Designing a Minibinder for a Bacterial DUF1857 Protein

How do you grip a surface that is oily and charged at once? Our target, a bacterial DUF1857 family protein, presents aromatic and aliphatic side chains among acids, an arginine and exposed backbone. A binder has to cover the former without stranding the latter.

Here is the target: MKNSPLEFEHIVQVNDPLDRIGISLRRSELWEGLLLRARQPDRFNDALVCKSSEIVDNCFERRTEAGDQVFEETVTLKPEESIITKSSWKVNADSNHAESLTQIEEPEPNFLFVRFRYKRDIPAGPSGVDIAQYLKSAYVQLDSEAISKIRMMVEQRGLLNN

And here is the starting binder, 81 residues long: MLRRLIRRLFRVIIVFFDYPYPGASDDDPLKQLMYRLLEYPSPLERADRPWTPEEQERVNDLIDEVEAEMDRRRRRRRRRR

Folding the sequences together gives this model.
């Protein structure tokens, strides 16, 4: 089966400007949540087991286990701006690469969004199945859920401190 | 019921396709389980026909099998130390 490239991005709105009762996240609070997800992705997906090194020069290594597969990933940070994750592995002497970008965007003050970008190869699926569309749907759903979880954690902390 | 099942589905989809399981041989049990799971239409792709209760049960059983197989592989890797 032939592999094909996937390049995909989507945007999740973090603050709801129509919800005047809800707490708006500060950029620093959103960053802390996204960094937590990057350092401990198994807190957001329990099918993974992860260990991260210490951060040195805004970079760290992450070892991710998915079943019997082990991945070494390099995570590069621009604090309160972006997180870039690069993964590589070998299959039958061929090098394979995947990367992702998580980018905070603030077009107007306190109007926060997160852009997610993915680049990787995917196999052709069984006849009649569009794996690329399935995977895009999974990215959108799980990234949106991660933002909701981060928002909940911040709101719970805000309720305790107000 | 359905939101939790969809969340579980997409989590295993991400694990399988974000990591190099697709490069495994065609007789790999995890690959076979994942391809059986993919024969059910995505709930987001087929909004006009949601899964029947029977389909939901079958999908849940397949996800249980995928998760169990991944856990067994993790345990085997640990024992090889």
């Amino acid at each position: 089966m032939k592999n094909s490239p996937l390049e995909f991005e989507h945007i999740v709105q973090v603050n709801d400007p129509l919800d005047r009762i809800g707490i708006s996240l500060r950029r620093s609070e959103l960053w802390e949540g996204l960094l937590l997800r990057a350092r401990q992705p198994d807190r957001f997906n329990d099918a993974l087991v992860c260990k991260s090194s210490e951060i040195v020069d805004n970079c760290f290594e992450r070892r991710t286990e998915a079943g019997d597969q082990v991945f070494e990933e390099t995570v590069t940070l621009k604090p309160e701006e972006s997180i870039i994750t690069k993964s590589s592995w070998k299959v039958n002497a061929d090098s394979n690469h995947a990367e992702s970008l998580t980018q905070i965007e603030e077009p107007e003050p306190n109007f926060l969004f997160v852009r997610f970008r993915y680049k990787r190869d995917i196999p052709a699926g069984p006849s009649g199945v569009d794996i690329a569309q399935y995977l895009k749907s999974a990215y959108v759903q799980l990234d949106s859920e991660a933002i909701s979880k981060i928002r909940m954690m911040v709101e719970q902390r805000g309720l305790l401190n107000n | 019921m359905l939101r939790r099942l969809i969340r579980r589905l997409f989590r295993v989809i991400i694990v399988f396709f974000d990591y190099p399981y697709p490069g495994a041989s065609d007789d790999d049990p995890l690959k076979q389980l994942m391809y059986r799971l993919l024969e059910y239409p995505s709930p987001l792709e087929r909004a006009d026909r949601p899964w029947t209760p029977e389909e939901q049960e079958r999908v849940n059983d397949l996800i249980d099998e995928v998760e169990a197989e991944m856990d067994r592989r993790r345990r085997r890797r640990r024992r090889r130390r």

Every structure and every effect on binding here comes from computation, and none has been measured. Each trial makes two substitutions in the template, our best binder so far, and is compared with it.

We begin with I13V and P22H. The binder's I13, in its first helix, rests on target Y134, while P22, in the following loop, grazes target P123. Within the binder, these changes are predicted to increase affinity, and the result becomes the template. V13 touches both Y134 and A138, and H22 packs against P123. A snugger fit is plausible, though we cannot divide the credit.

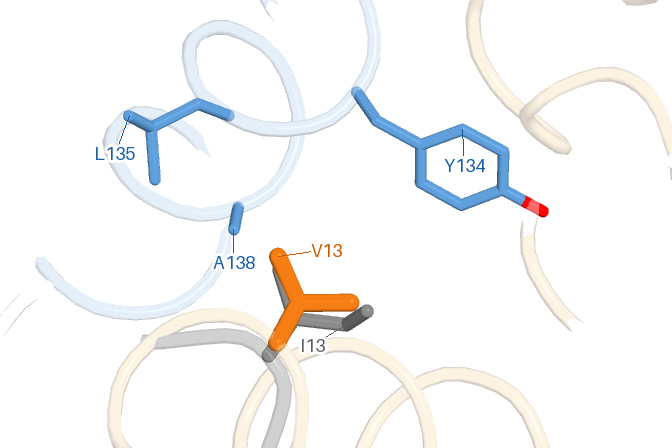
I13V beside target Y134, L135 and A138, with the old side chain gray, the new one orange and target residues blue. These views use one predicted model apiece and draw its polar contacts as dashes; the text counts only contacts that most of the models share.

Next come H22P and P41V, at loop positions that touch target P123 and, lightly, Y134. The prediction: a worse binder, so the template stays. P22 still meets P123 and V41 packs on Y134, but binder Y21 loses its hydrogen bonds to target D68. Changing these loops may shift contacts elsewhere.

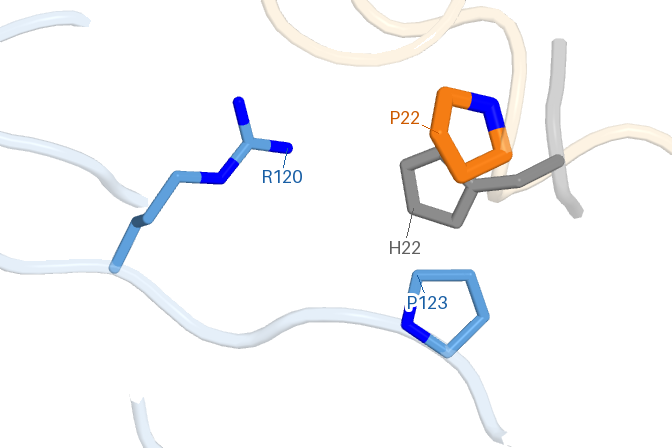
H22P with target R120 and P123.

Now take R7N and F10I, in the first helix. R7 forms a salt bridge with target E145, and F10 lies across target Y134, S137, A138, Q141 and L142. Predicted binding is far weaker. No reliable arrangement of the complex emerges, so we can only infer that losing the charge pair, the broad ring or both is costly.

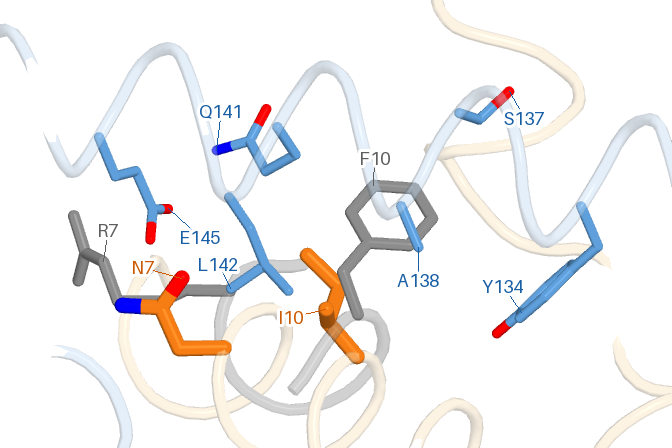
F10I and R7N with target Y134, S137, A138, Q141, L142 and E145.

Consider Y35F and L44V. The binder's Y35, in the second helix, covers target P126 and I131, and its loop residue L44 sits on target S137. These changes are expected to decrease affinity. F35 keeps only P126, and V44 scarcely reaches S137. Both side chains are smaller, and probably cover too little.

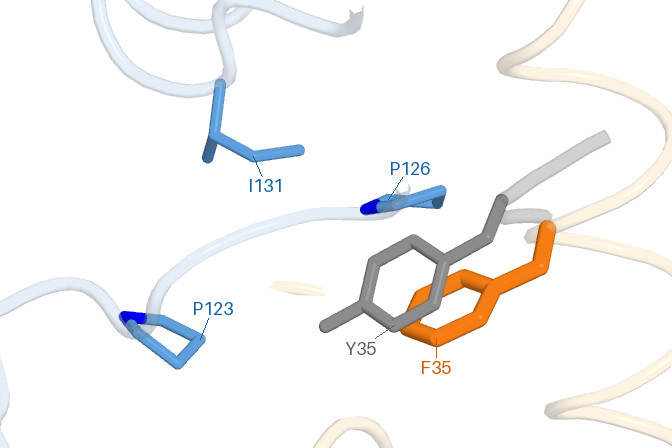
Y35F with target P123, P126 and I131.

Then we have Y21F and E39R. Y21 hydrogen-bonds to the target's A66 backbone and to D68, and packs on Q69; E39, in the second helix, brushes target V129. Again, a worse binder is predicted. Without a hydroxyl, F21 lies on target P123 instead, while R39 makes only glancing contacts. The lost hydrogen bonds may contribute in this template.

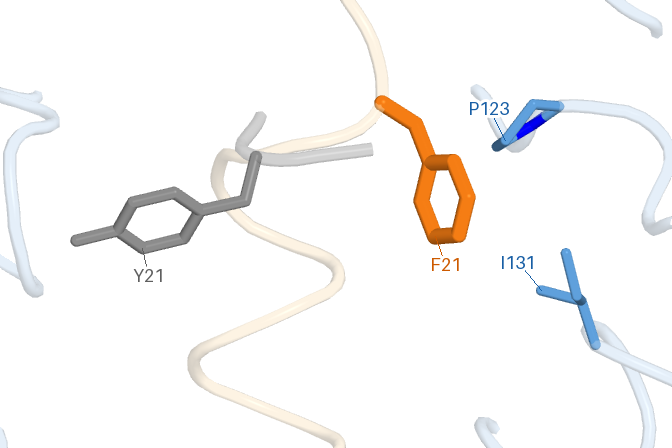
Y21F near target P123 and I131, with the old binder laid onto the new pose.

At the binder's far end we try R73W and R77K. Both arginines touch target D68, and R77 also meets V70 and pairs with E65, close to the target's own R63. Modelled binding is much weaker. W73 hardly touches D68, K77 lacks the salt bridge, and binder Y21 loses its hydrogen bonds. Arginine's reach and charge may suit this acidic edge.

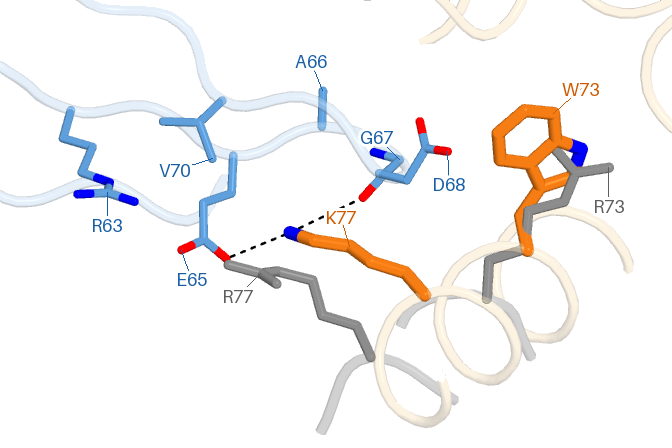
R77K and R73W with target R63, E65, A66, G67, D68 and V70.

What about F10I with Y21F? F10 spans the target helix from Y134 to L142, and Y21 bonds to the target's A66 and D68. Together the changes are predicted to decrease affinity sharply, and no dependable pose appears. Both trials containing I10 end this way, hinting that a branched side chain cannot replace the ring, although it is never tested alone.

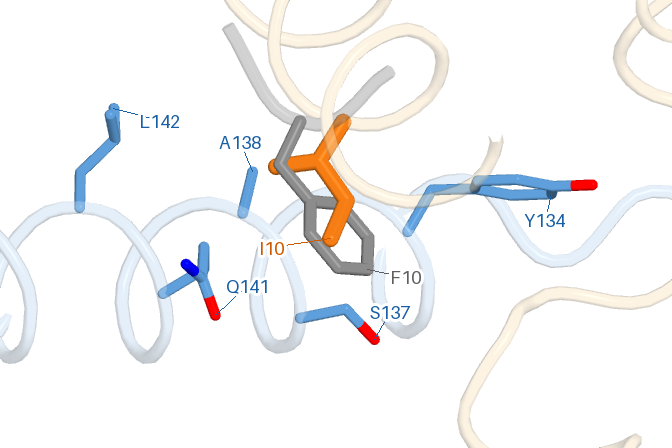
F10I with target Y134, S137, A138, Q141 and L142.

Our next pair is F10Y and P20Y. F10 covers that same helical patch, and P20, late in the first helix, touches target F71 and W89. The prediction: a better binder, which becomes the template. Y10 keeps all of phenylalanine's partners, Y20 lies on target A66 and G67, and binder V15 settles against target A47 and L48. Broader packing may explain it. Notice that binder Y21 gives up its bonds to the target backbone, so those are apparently dispensable.

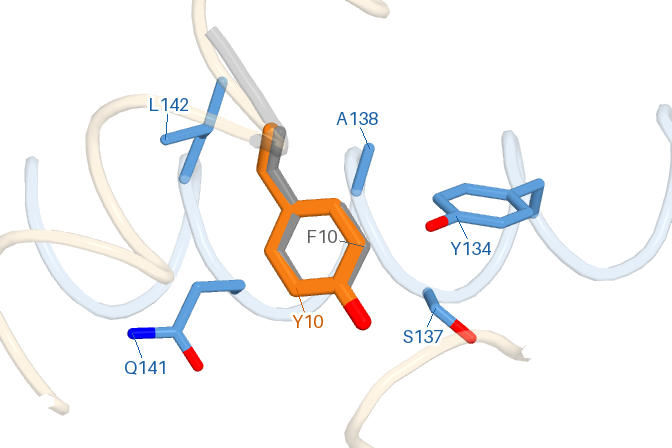
F10Y with target Y134, S137, A138, Q141 and L142.

From here we try Y10H and F17Y. Y10 stretches from target Y134 to L142; F17 packs on target P123, I131 and L135, with a backbone hydrogen bond to R120. Binding is predicted to be weaker. Y17 keeps those contacts, while H10 gains a hydrogen bond to Q141 but loses Y134 and L142. Perhaps the smaller ring spans too little, or the new hydroxyl dislikes its oily surroundings.

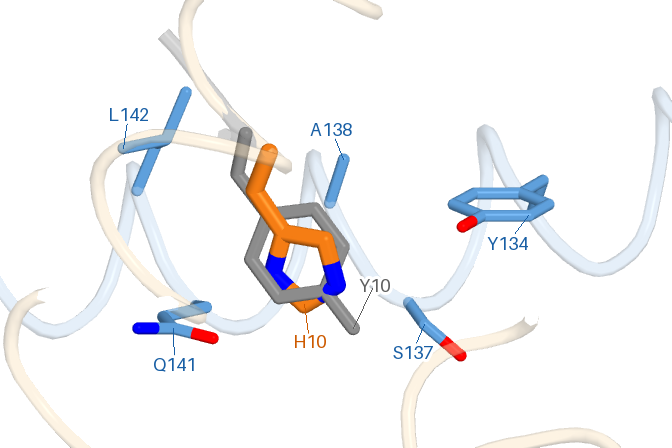
Y10H with target Y134, S137, A138, Q141 and L142.

Now for R11H and Y19N, both in the first helix. R11 touches target N45 and pairs with D46. Y19 packs among target L48, T64, A66, F71 and E73, hydrogen-bonding to the last. These changes are expected to reduce affinity greatly. H11 meets only target L142, and N19 only A66. Asparagine probably leaves much of the tyrosine's space empty, though the salt bridge goes too.

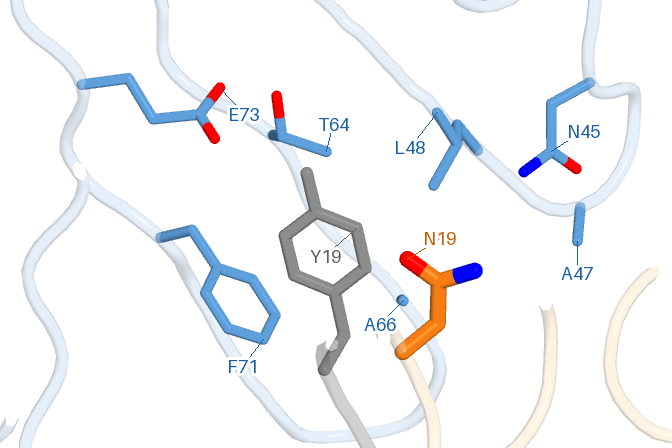
Y19N with target N45, A47, L48, T64, A66, F71 and E73.

We turn to R11E and L37V. R11 has its salt bridge to target D46, and L37, in the second helix, just reaches target Y134. The prediction: essentially no change in binding, and we keep the template. E11 sits near the like-charged D46, yet packs on target N45 and L142; V37 remains peripheral. Evidently that salt bridge is not essential in the model.

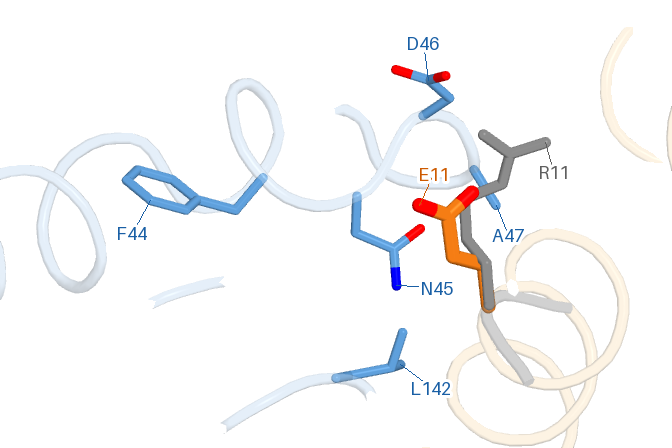
R11E with target F44, N45, D46, A47 and L142.

Take R11A and Y21A. R11 contacts target N45 and D46, while Y21 now rests on target P123 and hydrogen-bonds to N3. Computed binding is far weaker. There is no trustworthy pose to inspect, but trimming two large side chains to methyl groups presumably removes too much contact.

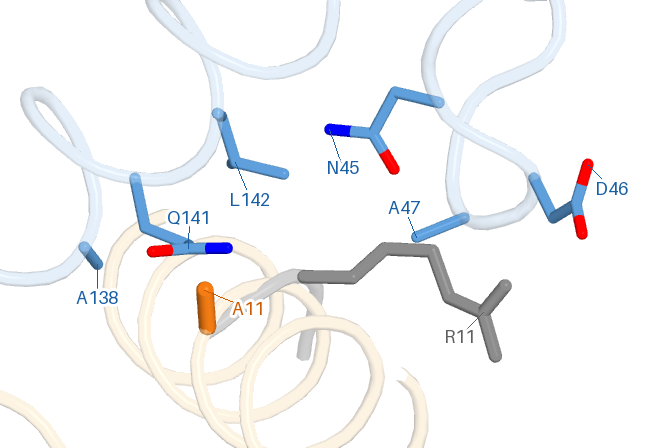
R11A with target N45, D46, A47, A138, Q141 and L142.

Here is R11E with R74M. R11 again starts beside target N45 and D46, and R74, in the third helix, hydrogen-bonds to the target's A47 backbone. The changes are predicted to increase affinity, giving us a new template. M74 packs on target V49, E65, A66 and G67, E11 bonds to the D46 backbone, and binder H22 gains a backbone hydrogen bond to target Q69. Since the earlier R11E pair was about neutral, methionine's flexible, nonpolar chain is a tempting explanation, but neither substitution is tested alone.

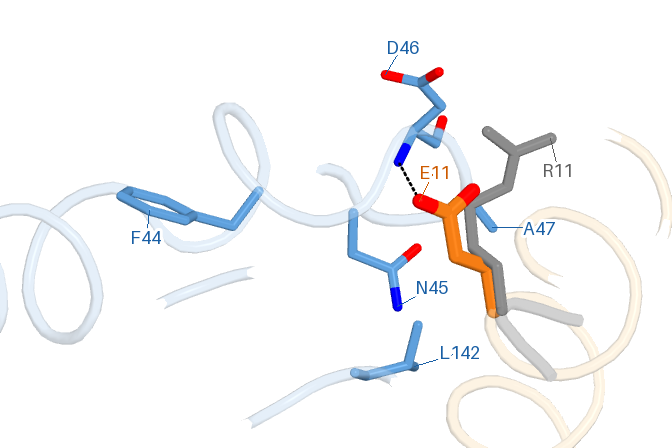
R11E, paired here with R74M, beside target F44, N45, D46, A47 and L142.

Next are M34F, in the second helix, and R79L, in the tail. Neither original residue contacts the target consistently. The prediction: a much worse binder. Neither replacement makes steady contact, though binder E11 and H22 lose their hydrogen bonds to target D46 and Q69. Contacts at the substituted positions do not explain this result.

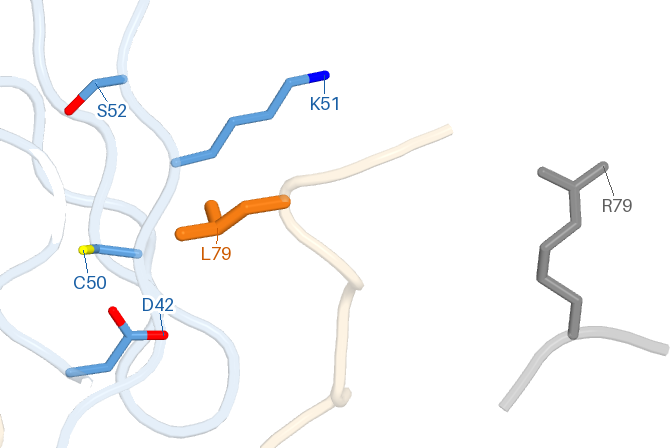
R79L with target D42, C50, K51 and S52, the old binder laid onto the new pose.

We move to V13Y and R73Y. V13 rests on target Y134, and R73 now only skims target G67. Binding is expected to be far weaker. Y13 touches Y134 and A138, but binder L9 and Y10 lose Y134, and Y73 finds no steady partner. A ring at position 13 may crowd out its neighbors.

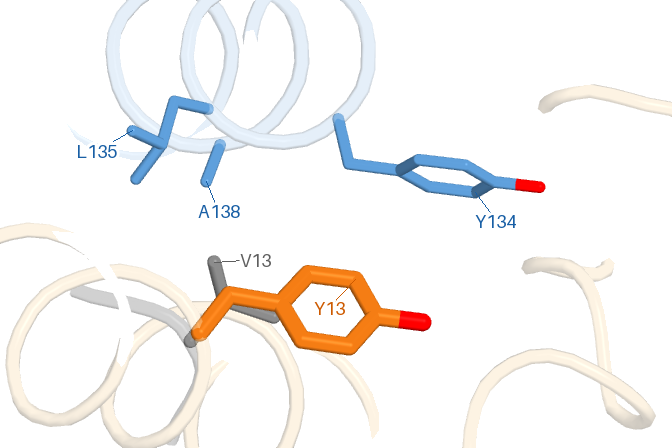
V13Y with target Y134, L135 and A138.

Consider E11Q and F17H. E11 packs on target N45 and L142 and bonds to the D46 backbone; F17 sits against target P123, I131 and L135. These changes are predicted to lower affinity substantially. Q11 retains only L142. H17 shifts toward target R120 and I122, bonding to the D121 backbone but leaving P123 and I131. A polar ring probably suits this hydrophobic patch poorly, though Q11 may share the blame.

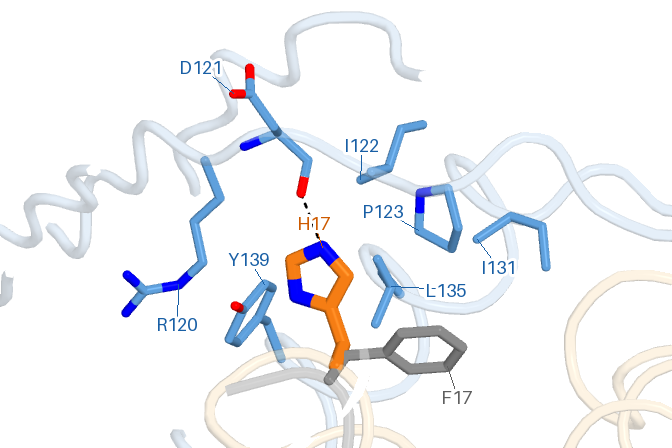
F17H with target R120, D121, I122, P123, I131, L135 and Y139.

Our best design therefore carries F10Y, R11E, I13V, P20Y, P22H and R74M. It is predicted to bind far better than the start, with a confidently modelled interface.

Its sequence is: MLRRLIRRLYEVVIVFFDYYYHGASDDDPLKQLMYRLLEYPSPLERADRPWTPEEQERVNDLIDEVEAEMDRRMRRRRRRR

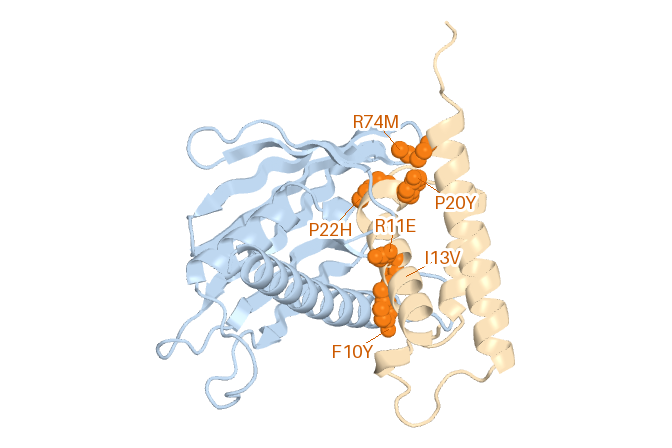
The final complex, with the target pale blue, the binder pale orange and side chains that differ from the start as orange spheres.

So what does this target want? With the caution that substitutions came in pairs, the predictions favor a first helix rich in aromatic rings: tyrosine or phenylalanine at binder position 10 across target Y134 to L142, a compact aliphatic residue at 13, phenylalanine at 17 against target P123, I131 and L135, and tyrosines at 19 to 21. Position 11 accommodates arginine or glutamate, both long and charged.

Around that core, they favor keeping binder R7 and R77 near the target's acids and D18 paired with target R120. Binder H22 packs by target F71 and W89, Y35 covers target P126 and I131, and M74 lies over target V49 and E65 to G67. They argue against shrinking the aromatic anchors, putting bulky rings at 13 or 73, and assuming that a residue outside the interface is free to change.